Interviewer: What is the target?

Designer: It is bS16, a protein of the bacterial small ribosomal subunit.

Interviewer: And the site?

Designer: A surface of strands, loops and a helix, mixing basic side chains with nonpolar patches. The structures and binding effects we discuss are all computed, not measured.

Interviewer: The target sequence is: MAVVLRLQRVGKKQQPQYRIVAIEKKSAVGSEAKEVVGHYNPCNAKAADQIKLNQERYDYWVKVGAKASPTVAALAKKASAK

The starting design, an 89-residue minibinder, is: DELKERIRKKRNNYDSVDDLIDFVYDAIEEIVVRIAEKNGGEYDDSMIELNKVQEEVEDMEDDEEASEEERRKFLKKALFKLIKILDKQ

Folding the sequences together gives this model.
Amino acid sequence: MAVVLRLQRVGKKQQPQYRIVAIEKKSAVGSEAKEVVGHYNPCNAKAADQIKLNQERYDYWVKVGAKASPTVAALAKKASAK
Amino acid sequence: DELKERIRKKRNNYDSVDDLIDFVYDAIEEIVVRIAEKNGGEYDDSMIELNKVQEEVEDMEDDEEASEEERRKFLKKALFKLIKILDKQ
């Protein structure tokens, strides 16, 4: 049971948006995330609004051993720096 | 391009199919951010191509009948497609 923090693609294929999720690694097709801890909208013109992170929940999952992908870790760092 | 070199190296030097899968998903996420940063938040066709590669990898993972060798060949081909997307950046 390995939990990772990664981007989960949502929205239309022509307008992708992403959730930042804690999810079991190698889950079956369409597996449900254990928790949504944030959102990433790369198409938002305001950089400050691209990343919305629930810092407490992100930190919790990291504390209990979830591995954040390098990209999620970088996005989380940006979000905490305000 | 450092990401392209990392992809080329991983294609030729990986520990397992699972290691290759992890790398492919990590690379896809990194490319998402690169496309967003380059386009200033505007949508483009590179994102569509990237999403298609991601779907193909997810479909390959769900195929319980694929052999380990078939999975390796598929993943190396996916990495090549990622390099082609990066070449357009």

Each step makes replacements in the template, the best binder so far. Take Glu29Ser with Asp62Ile. In the binder's second helix, Glu29 hydrogen-bonds to the target's Ser69 and Leu7 backbone and lies against Leu7 and Thr71. In the third, Asp62 rests on target Val29. Is binding gained or reduced?

Designer: Greatly reduced, in the prediction. Ser29 keeps only the contact with target Thr71, and Ile62 grazes target Gly30 and Ser31. Serine is probably too short for glutamate's hydrogen bonds, though both replacements could contribute.

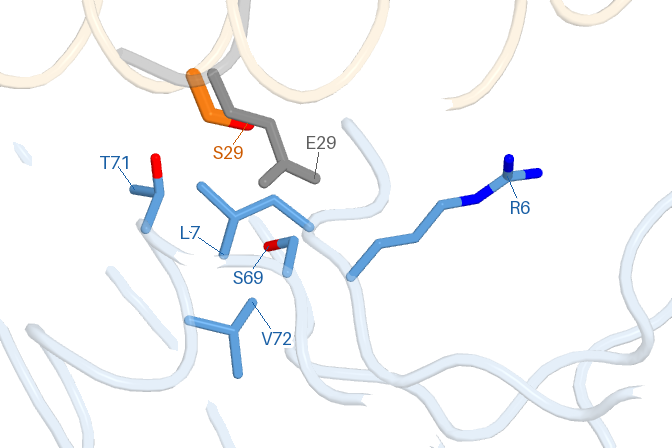
Glu29Ser near target Leu7, Ser69 and Thr71, with the old side chain gray, the new one orange and target residues blue. Only one of the repeated predictions is pictured each time, with dashes for its possible hydrogen bonds; the description keeps to bonds found in a majority of the models.

Interviewer: In the second helix, Asp26 skims target Ser69, Pro70 and Thr71, and Glu30 makes a backbone hydrogen bond with Thr71. Do Asp26Met and Glu30Thr make it bind better?

Designer: No, it is predicted to bind far worse, with no reliable placement on the target. Removing two acids beside a basic protein may be costly, but their effects can't be separated.

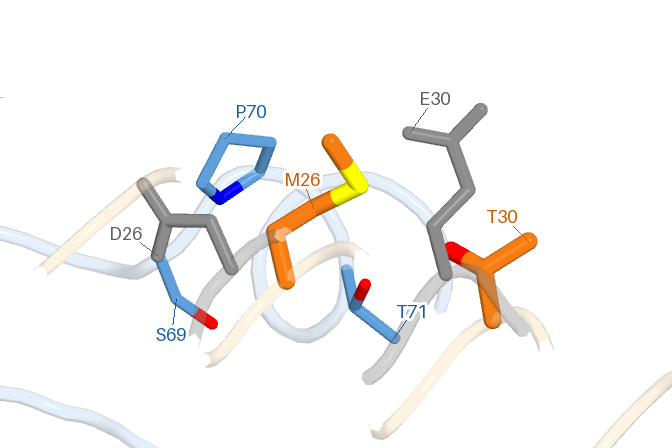
Asp26Met and Glu30Thr beside target Ser69, Pro70 and Thr71.

Interviewer: Val32, in the second helix, sits against target Tyr18, and Asn51, in the third, against target Arg9. True or false: Val32Met with Asn51Gln strengthens binding.

Designer: False; predicted binding weakens. Met32 still meets Tyr18 and Gln51 hydrogen-bonds to Arg9, but the binder shifts. It picks up contacts with target Pro70 and Lys26 while losing the Thr71 hydrogen bond and salt bridges to target Lys78 and Arg9. The longer side chains may nudge it out of register.

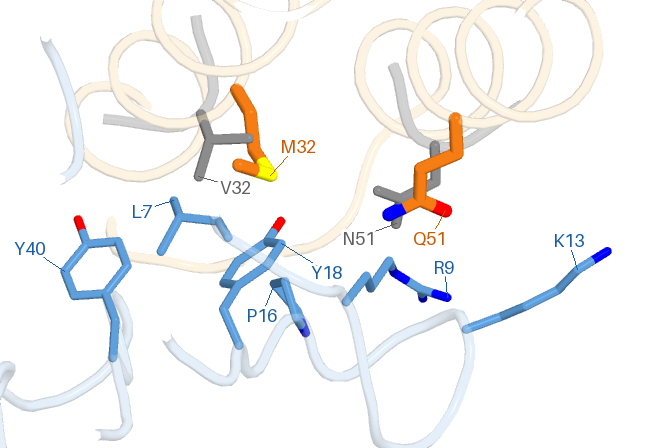
Val32Met and Asn51Gln near target Arg9, Pro16 and Tyr18.

Interviewer: Tyr43, in a binder loop, leans on target Gln14 and Gln15, and Asp62 on target Val29. Does Tyr43Met with Asp62Phe outperform the template?

Designer: No, modelled performance is on par. Met43 contacts target Gln14 and Pro16, and Phe62 spreads over the target's Lys26 to Val29. Extra contact there apparently adds little.

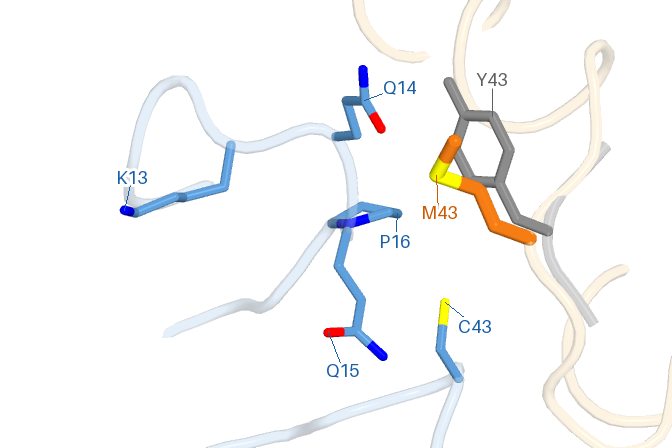
Tyr43Met beside target Gln14, Gln15 and Pro16.

Interviewer: Would Glu29Tyr with Asn51Tyr help or hurt? Glu29 has its hydrogen bonds to target Leu7 and Ser69, and Asn51 touches target Arg9.

Designer: Hurt badly, by the prediction, and no dependable pose emerges. Tyrosine probably can't reproduce glutamate's bonds, and either ring could crowd the interface.

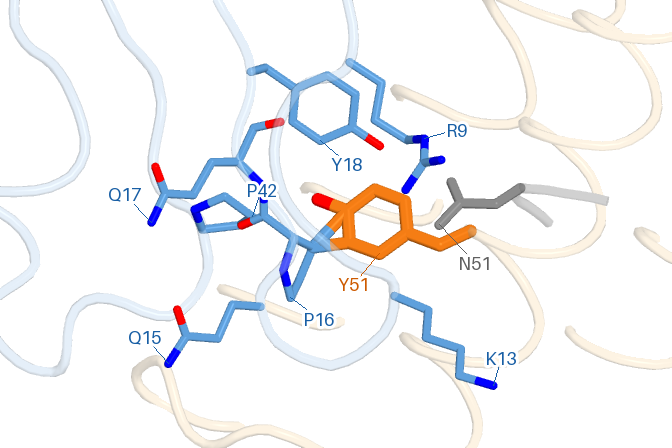
Asn51Tyr near target Arg9, Pro16 and Tyr18.

Interviewer: Now Asp26Gln and Glu30Gln, where the old residues brush target Ser69 to Thr71 and bond with Thr71, respectively. Is binding gained or reduced?

Designer: Computed binding is reduced. Gln26 settles against target Pro70, but Gln30 hardly reaches Thr71. Both are still polar, so the lost negative charge may matter.

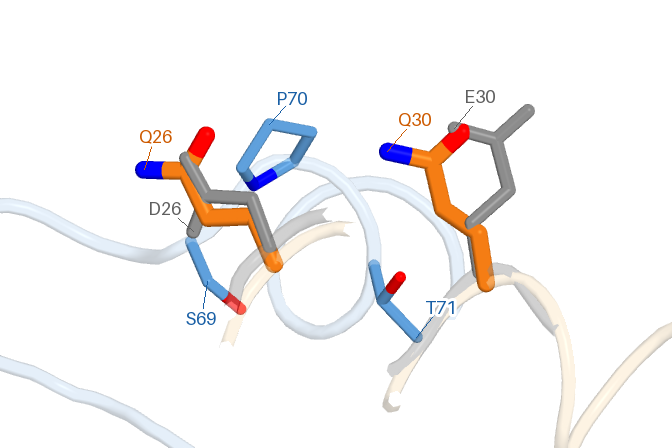
Asp26Gln and Glu30Gln beside target Ser69, Pro70 and Thr71.

Interviewer: Does Tyr43Met with Asp87Glu improve binding? Tyr43 touches target Gln14 and Gln15, while Asp87, in the fourth helix, has no lasting contact.

Designer: No, expected binding stays about the same. Met43 again finds target Gln14 and Pro16, and Glu87 remains uninvolved. Binder Asn51 slips off target Arg9, seemingly at little cost.

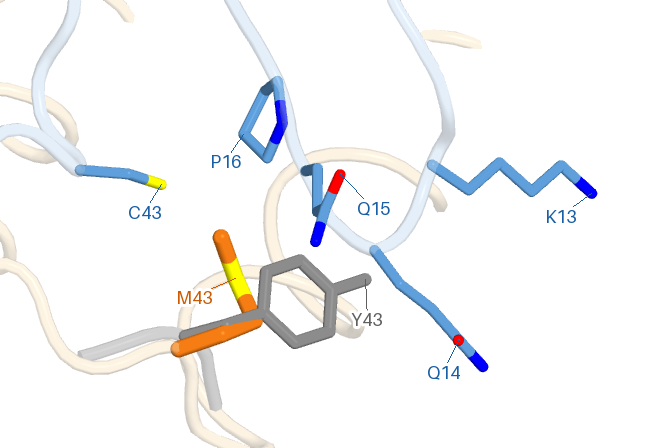
Tyr43Met near target Gln14, Pro16 and Cys43.

Interviewer: Tyr43Trp alters that same glutamine contact, and comes with Ile48Leu, where the third helix grazes target Lys13. True or false: they strengthen binding.

Designer: False; the prediction is essentially unchanged. Trp43 lies on target Gln14 and Pro16, and Leu48 still only grazes Lys13. Position 43 seems to accept various large, greasy side chains.

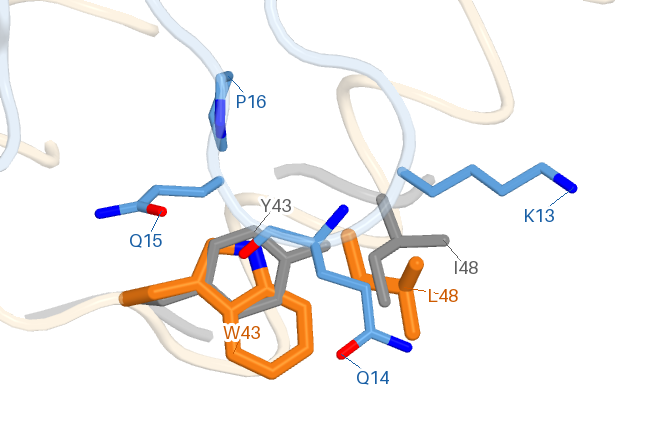
Tyr43Trp and Ile48Leu near target Lys13, Gln14 and Pro16.

Interviewer: Asp18, in the second helix, has no regular partner, and Tyr43 has the target's two glutamines. Does Asp18Glu with Tyr43Met beat the template?

Designer: No, they are predicted to be level. Glu18 finds no partner either, and Met43 returns to target Gln14 and Pro16, apparently an even trade.

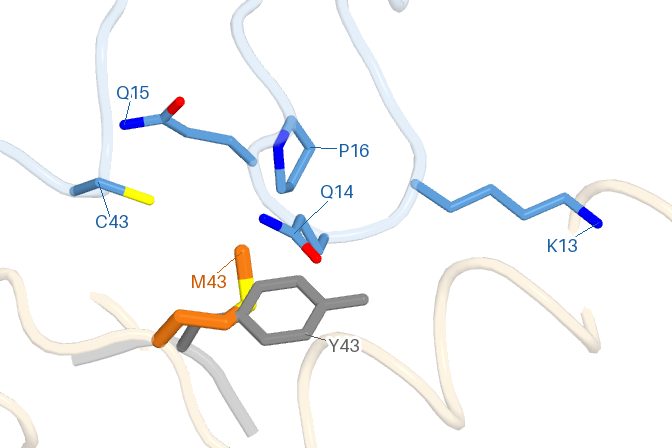
Tyr43Met beside target Gln14, Gln15 and Pro16.

Interviewer: Asn51 contacts target Arg9, and Asp62 target Val29. Would Asn51Gly with Asp62Glu help or hurt?

Designer: Neither, really, as modelled. Gly51 hardly touches Arg9 and Glu62 loses steady contact. Binder Glu55 drops its Arg9 salt bridge, while binder Ile48 gains target Gln14. Neither original side chain looks essential.

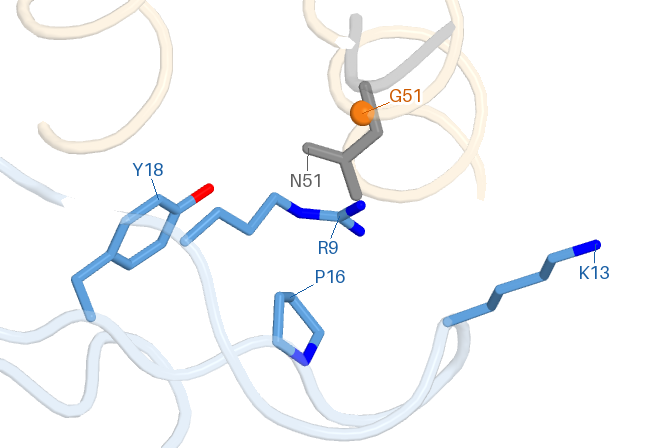
Asn51Gly near target Arg9, Pro16 and Tyr18.

Interviewer: Glu30 bonds with target Thr71, and Val33, a turn along the helix, nestles against target Tyr40. Is binding gained or reduced with Glu30Lys and Val33Leu?

Designer: Sharply reduced, the prediction says, and the pose becomes uncertain. Lysine puts positive charge near a basic target, and leucine may be too large beside Tyr40. Either could be responsible.

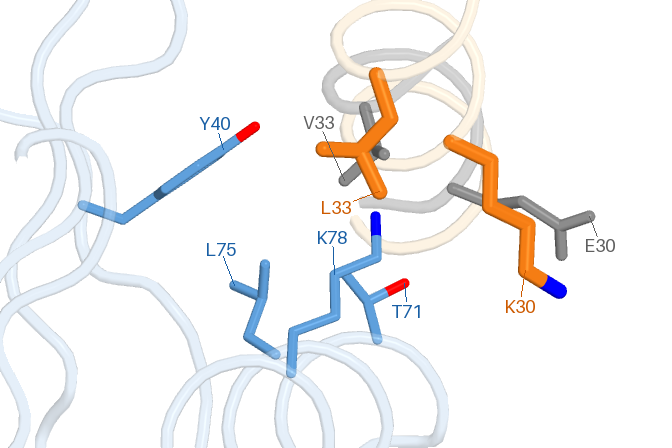
Glu30Lys and Val33Leu near target Tyr40, Thr71 and Lys78.

Interviewer: Do Glu29Leu and Glu61Pro make it bind better? Glu29 bonds to target Leu7 and Ser69; Glu61, in the third helix, has no stable contact.

Designer: No, predicted binding is worse. Leu29 fits against target Leu7, Tyr40, Thr71, Val72 and Leu75, and binder Asp26 now hydrogen-bonds to Ser69 and the Thr71 backbone. But the bonds from binder positions 29 and 30 disappear. Nonpolar contact may not repay that loss, and Pro61, still away from the target, may strain its helix.

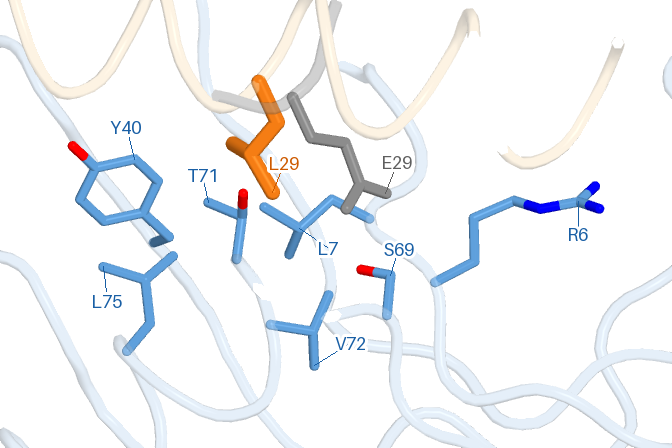
Glu29Leu among target Leu7, Tyr40, Thr71, Val72 and Leu75.

Interviewer: Ile48 skims target Lys13, and Asp62 rests on target Val29. True or false: Ile48Gly with Asp62Gly strengthens binding.

Designer: False; computed binding hardly moves. The glycines only brush those same partners, which suggests both side chains contribute little.

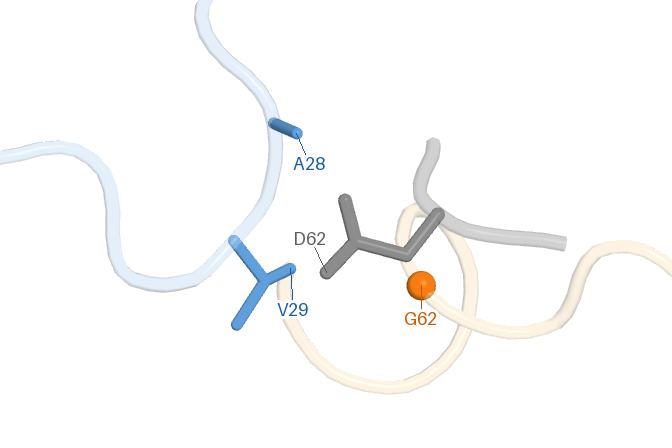
Asp62Gly beside target Ala28 and Val29.

Interviewer: Asp26 lightly touches target Ser69 to Thr71, and Glu37, also in the second helix, forms a salt bridge with target Lys78. Does Asp26Phe with Glu37Thr outperform the template?

Designer: No, it is predicted to fall far short, with no trustworthy pose. Threonine can't form that salt bridge, and phenylalanine swaps another acid for bulk, so either may be harmful. The starting design remains the template.

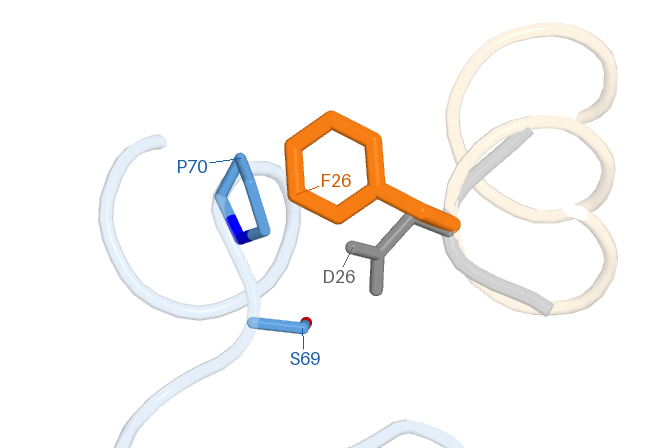
Asp26Phe, laid onto the earlier design's pose, beside target Ser69 and Pro70.

Interviewer: Would Asn51Gly with Gln54Leu help or hurt? In the third helix, Asn51 lies against target Arg9, and Gln54 just reaches it.

Designer: Help greatly, in the prediction, so this becomes the template. Leu54 presses against target Arg9 and Tyr18, while Gly51 lightly touches those two and Pro16. Binder Tyr25 gains a hydrogen bond to target Arg6, and binder Tyr43 moves from target Gln14 to Asn41 and Cys43. The binder's Met47 leaves target Pro16, and its Glu55 loses the Arg9 salt bridge.

Leucine plausibly suits the tyrosine ring and arginine's nonpolar stem. Asn51Gly brought no gain alongside Asp62Glu, which points toward Leu54, but glycine may make room for it.

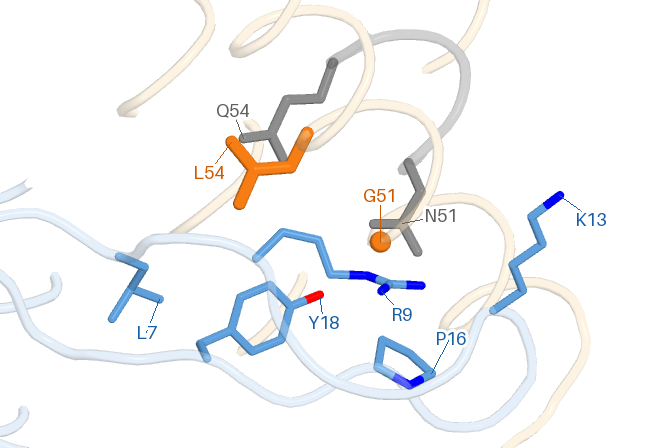
Asn51Gly and Gln54Leu near target Arg9, Pro16 and Tyr18.

Interviewer: On this template, Asp18 brushes target Lys26, and Asp62 target Ser31. Is binding gained or reduced with Asp18Glu and Asp62Phe?

Designer: Modelled binding is reduced. Glu18 grazes target Lys25, and Phe62 rests on Ser31. Each appeared in an earlier neutral pair, and these contacts don't explain the drop.

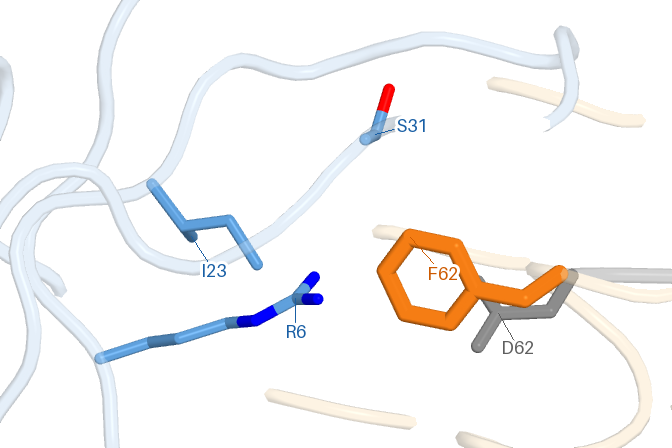
Asp62Phe near target Arg6, Ile23 and Ser31.

Interviewer: Tyr25, in the second helix, lies along target Arg6 and hydrogen-bonds to it. Glu29 still holds target Leu7 and Ser69. Do Tyr25Phe and Glu29Lys improve binding?

Designer: No, expected binding is much worse, with no convincing pose. Phenylalanine lacks the bonding hydroxyl, and lysine replaces a hydrogen-bond acceptor with a positive donor. Every pair that replaces Glu29 fares worse, which makes it the likelier cause.

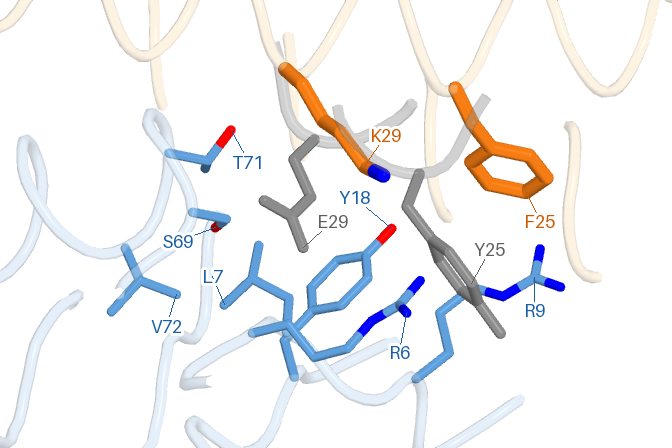
Tyr25Phe and Glu29Lys near target Arg6, Leu7, Ser69 and Thr71.

Interviewer: Val32 now touches target Tyr18 and Pro42, while Arg72, in the binder's fourth helix, has no steady partner. True or false: Val32Ile with Arg72Val strengthens binding.

Designer: True, predicted binding improves, and both carry forward into the template. Ile32 keeps the same partners, binder Val72 stays off the target, and binder Glu55 regains its salt bridge to target Arg9. Isoleucine may fill the space more snugly while keeping valine's branching, which methionine lacks. Removing a positive charge could also help.

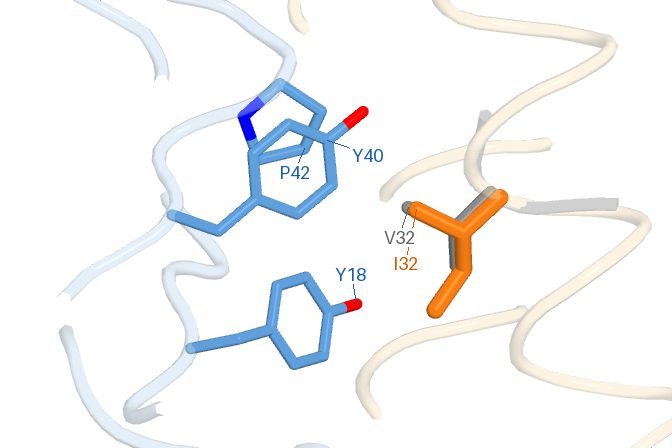
Val32Ile beside target Tyr18, Tyr40 and Pro42.

Interviewer: In the third helix, Lys52 has no lasting contact, and Asp62 skims target Gly30 and Ser31. Does Lys52Asp with Asp62Phe outperform the template?

Designer: No, computed performance is on par, so neither is kept. Asp52 forms salt bridges with target Arg9 and Lys13, and Phe62 sits on Ser31. Such bridges may gain little if water competes for the charges.

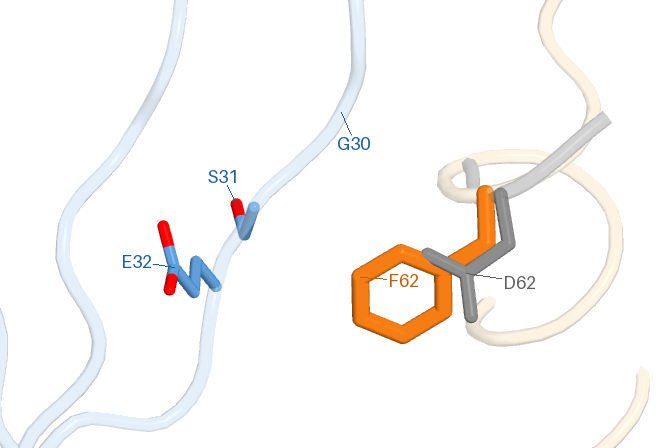
Asp62Phe beside target Gly30, Ser31 and Glu32.

Interviewer: Which design is best overall?

Designer: The one carrying Val32Ile, Asn51Gly, Gln54Leu and Arg72Val. It is predicted to bind far better than the start, with a confidently modelled interface.

Its sequence is: DELKERIRKKRNNYDSVDDLIDFVYDAIEEIIVRIAEKNGGEYDDSMIELGKVLEEVEDMEDDEEASEEERVKFLKKALFKLIKILDKQ

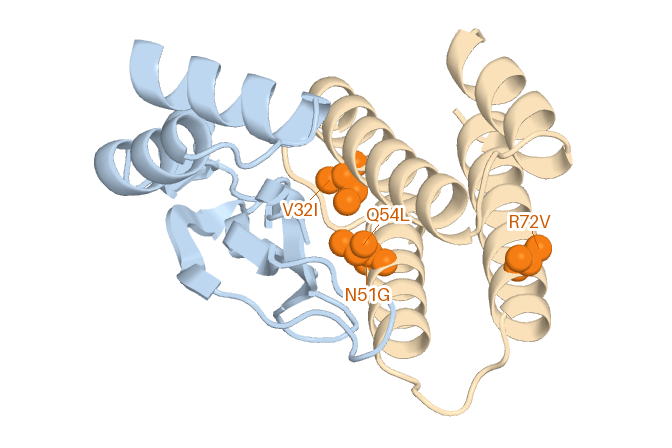
The whole final complex, with the target pale blue, the binder pale orange and side chains that differ from the start as orange spheres.

Interviewer: What does this target want from a binder?

Designer: The predictions favor a nonpolar center with polar anchors, though paired replacements leave individual credit uncertain. The binder's Ile32 and Leu54 cover target Tyr18, with Gly51 nearby. Its compact Val33 and Ala36 meet target Tyr40 and Pro42.

The best-supported anchor is binder Glu29, bonding to target Ser69 and the Leu7 backbone, with acids at binder positions 26 and 30 beside it. Binder Tyr25 and Glu61 engage target Arg6, and binder Glu58 bonds to the target's Arg9 backbone. The binder's Asp22, Glu37 and Glu55 pair with target Lys25, Lys78 and Arg9, respectively.

Binder positions 43, 48 and 62 look fairly tolerant but yield no gain in these steps. The predictions argue against stripping or reversing the acids at positions 26, 29, 30 and 37, against lengthening position 51, and against assuming that more contacts mean tighter binding.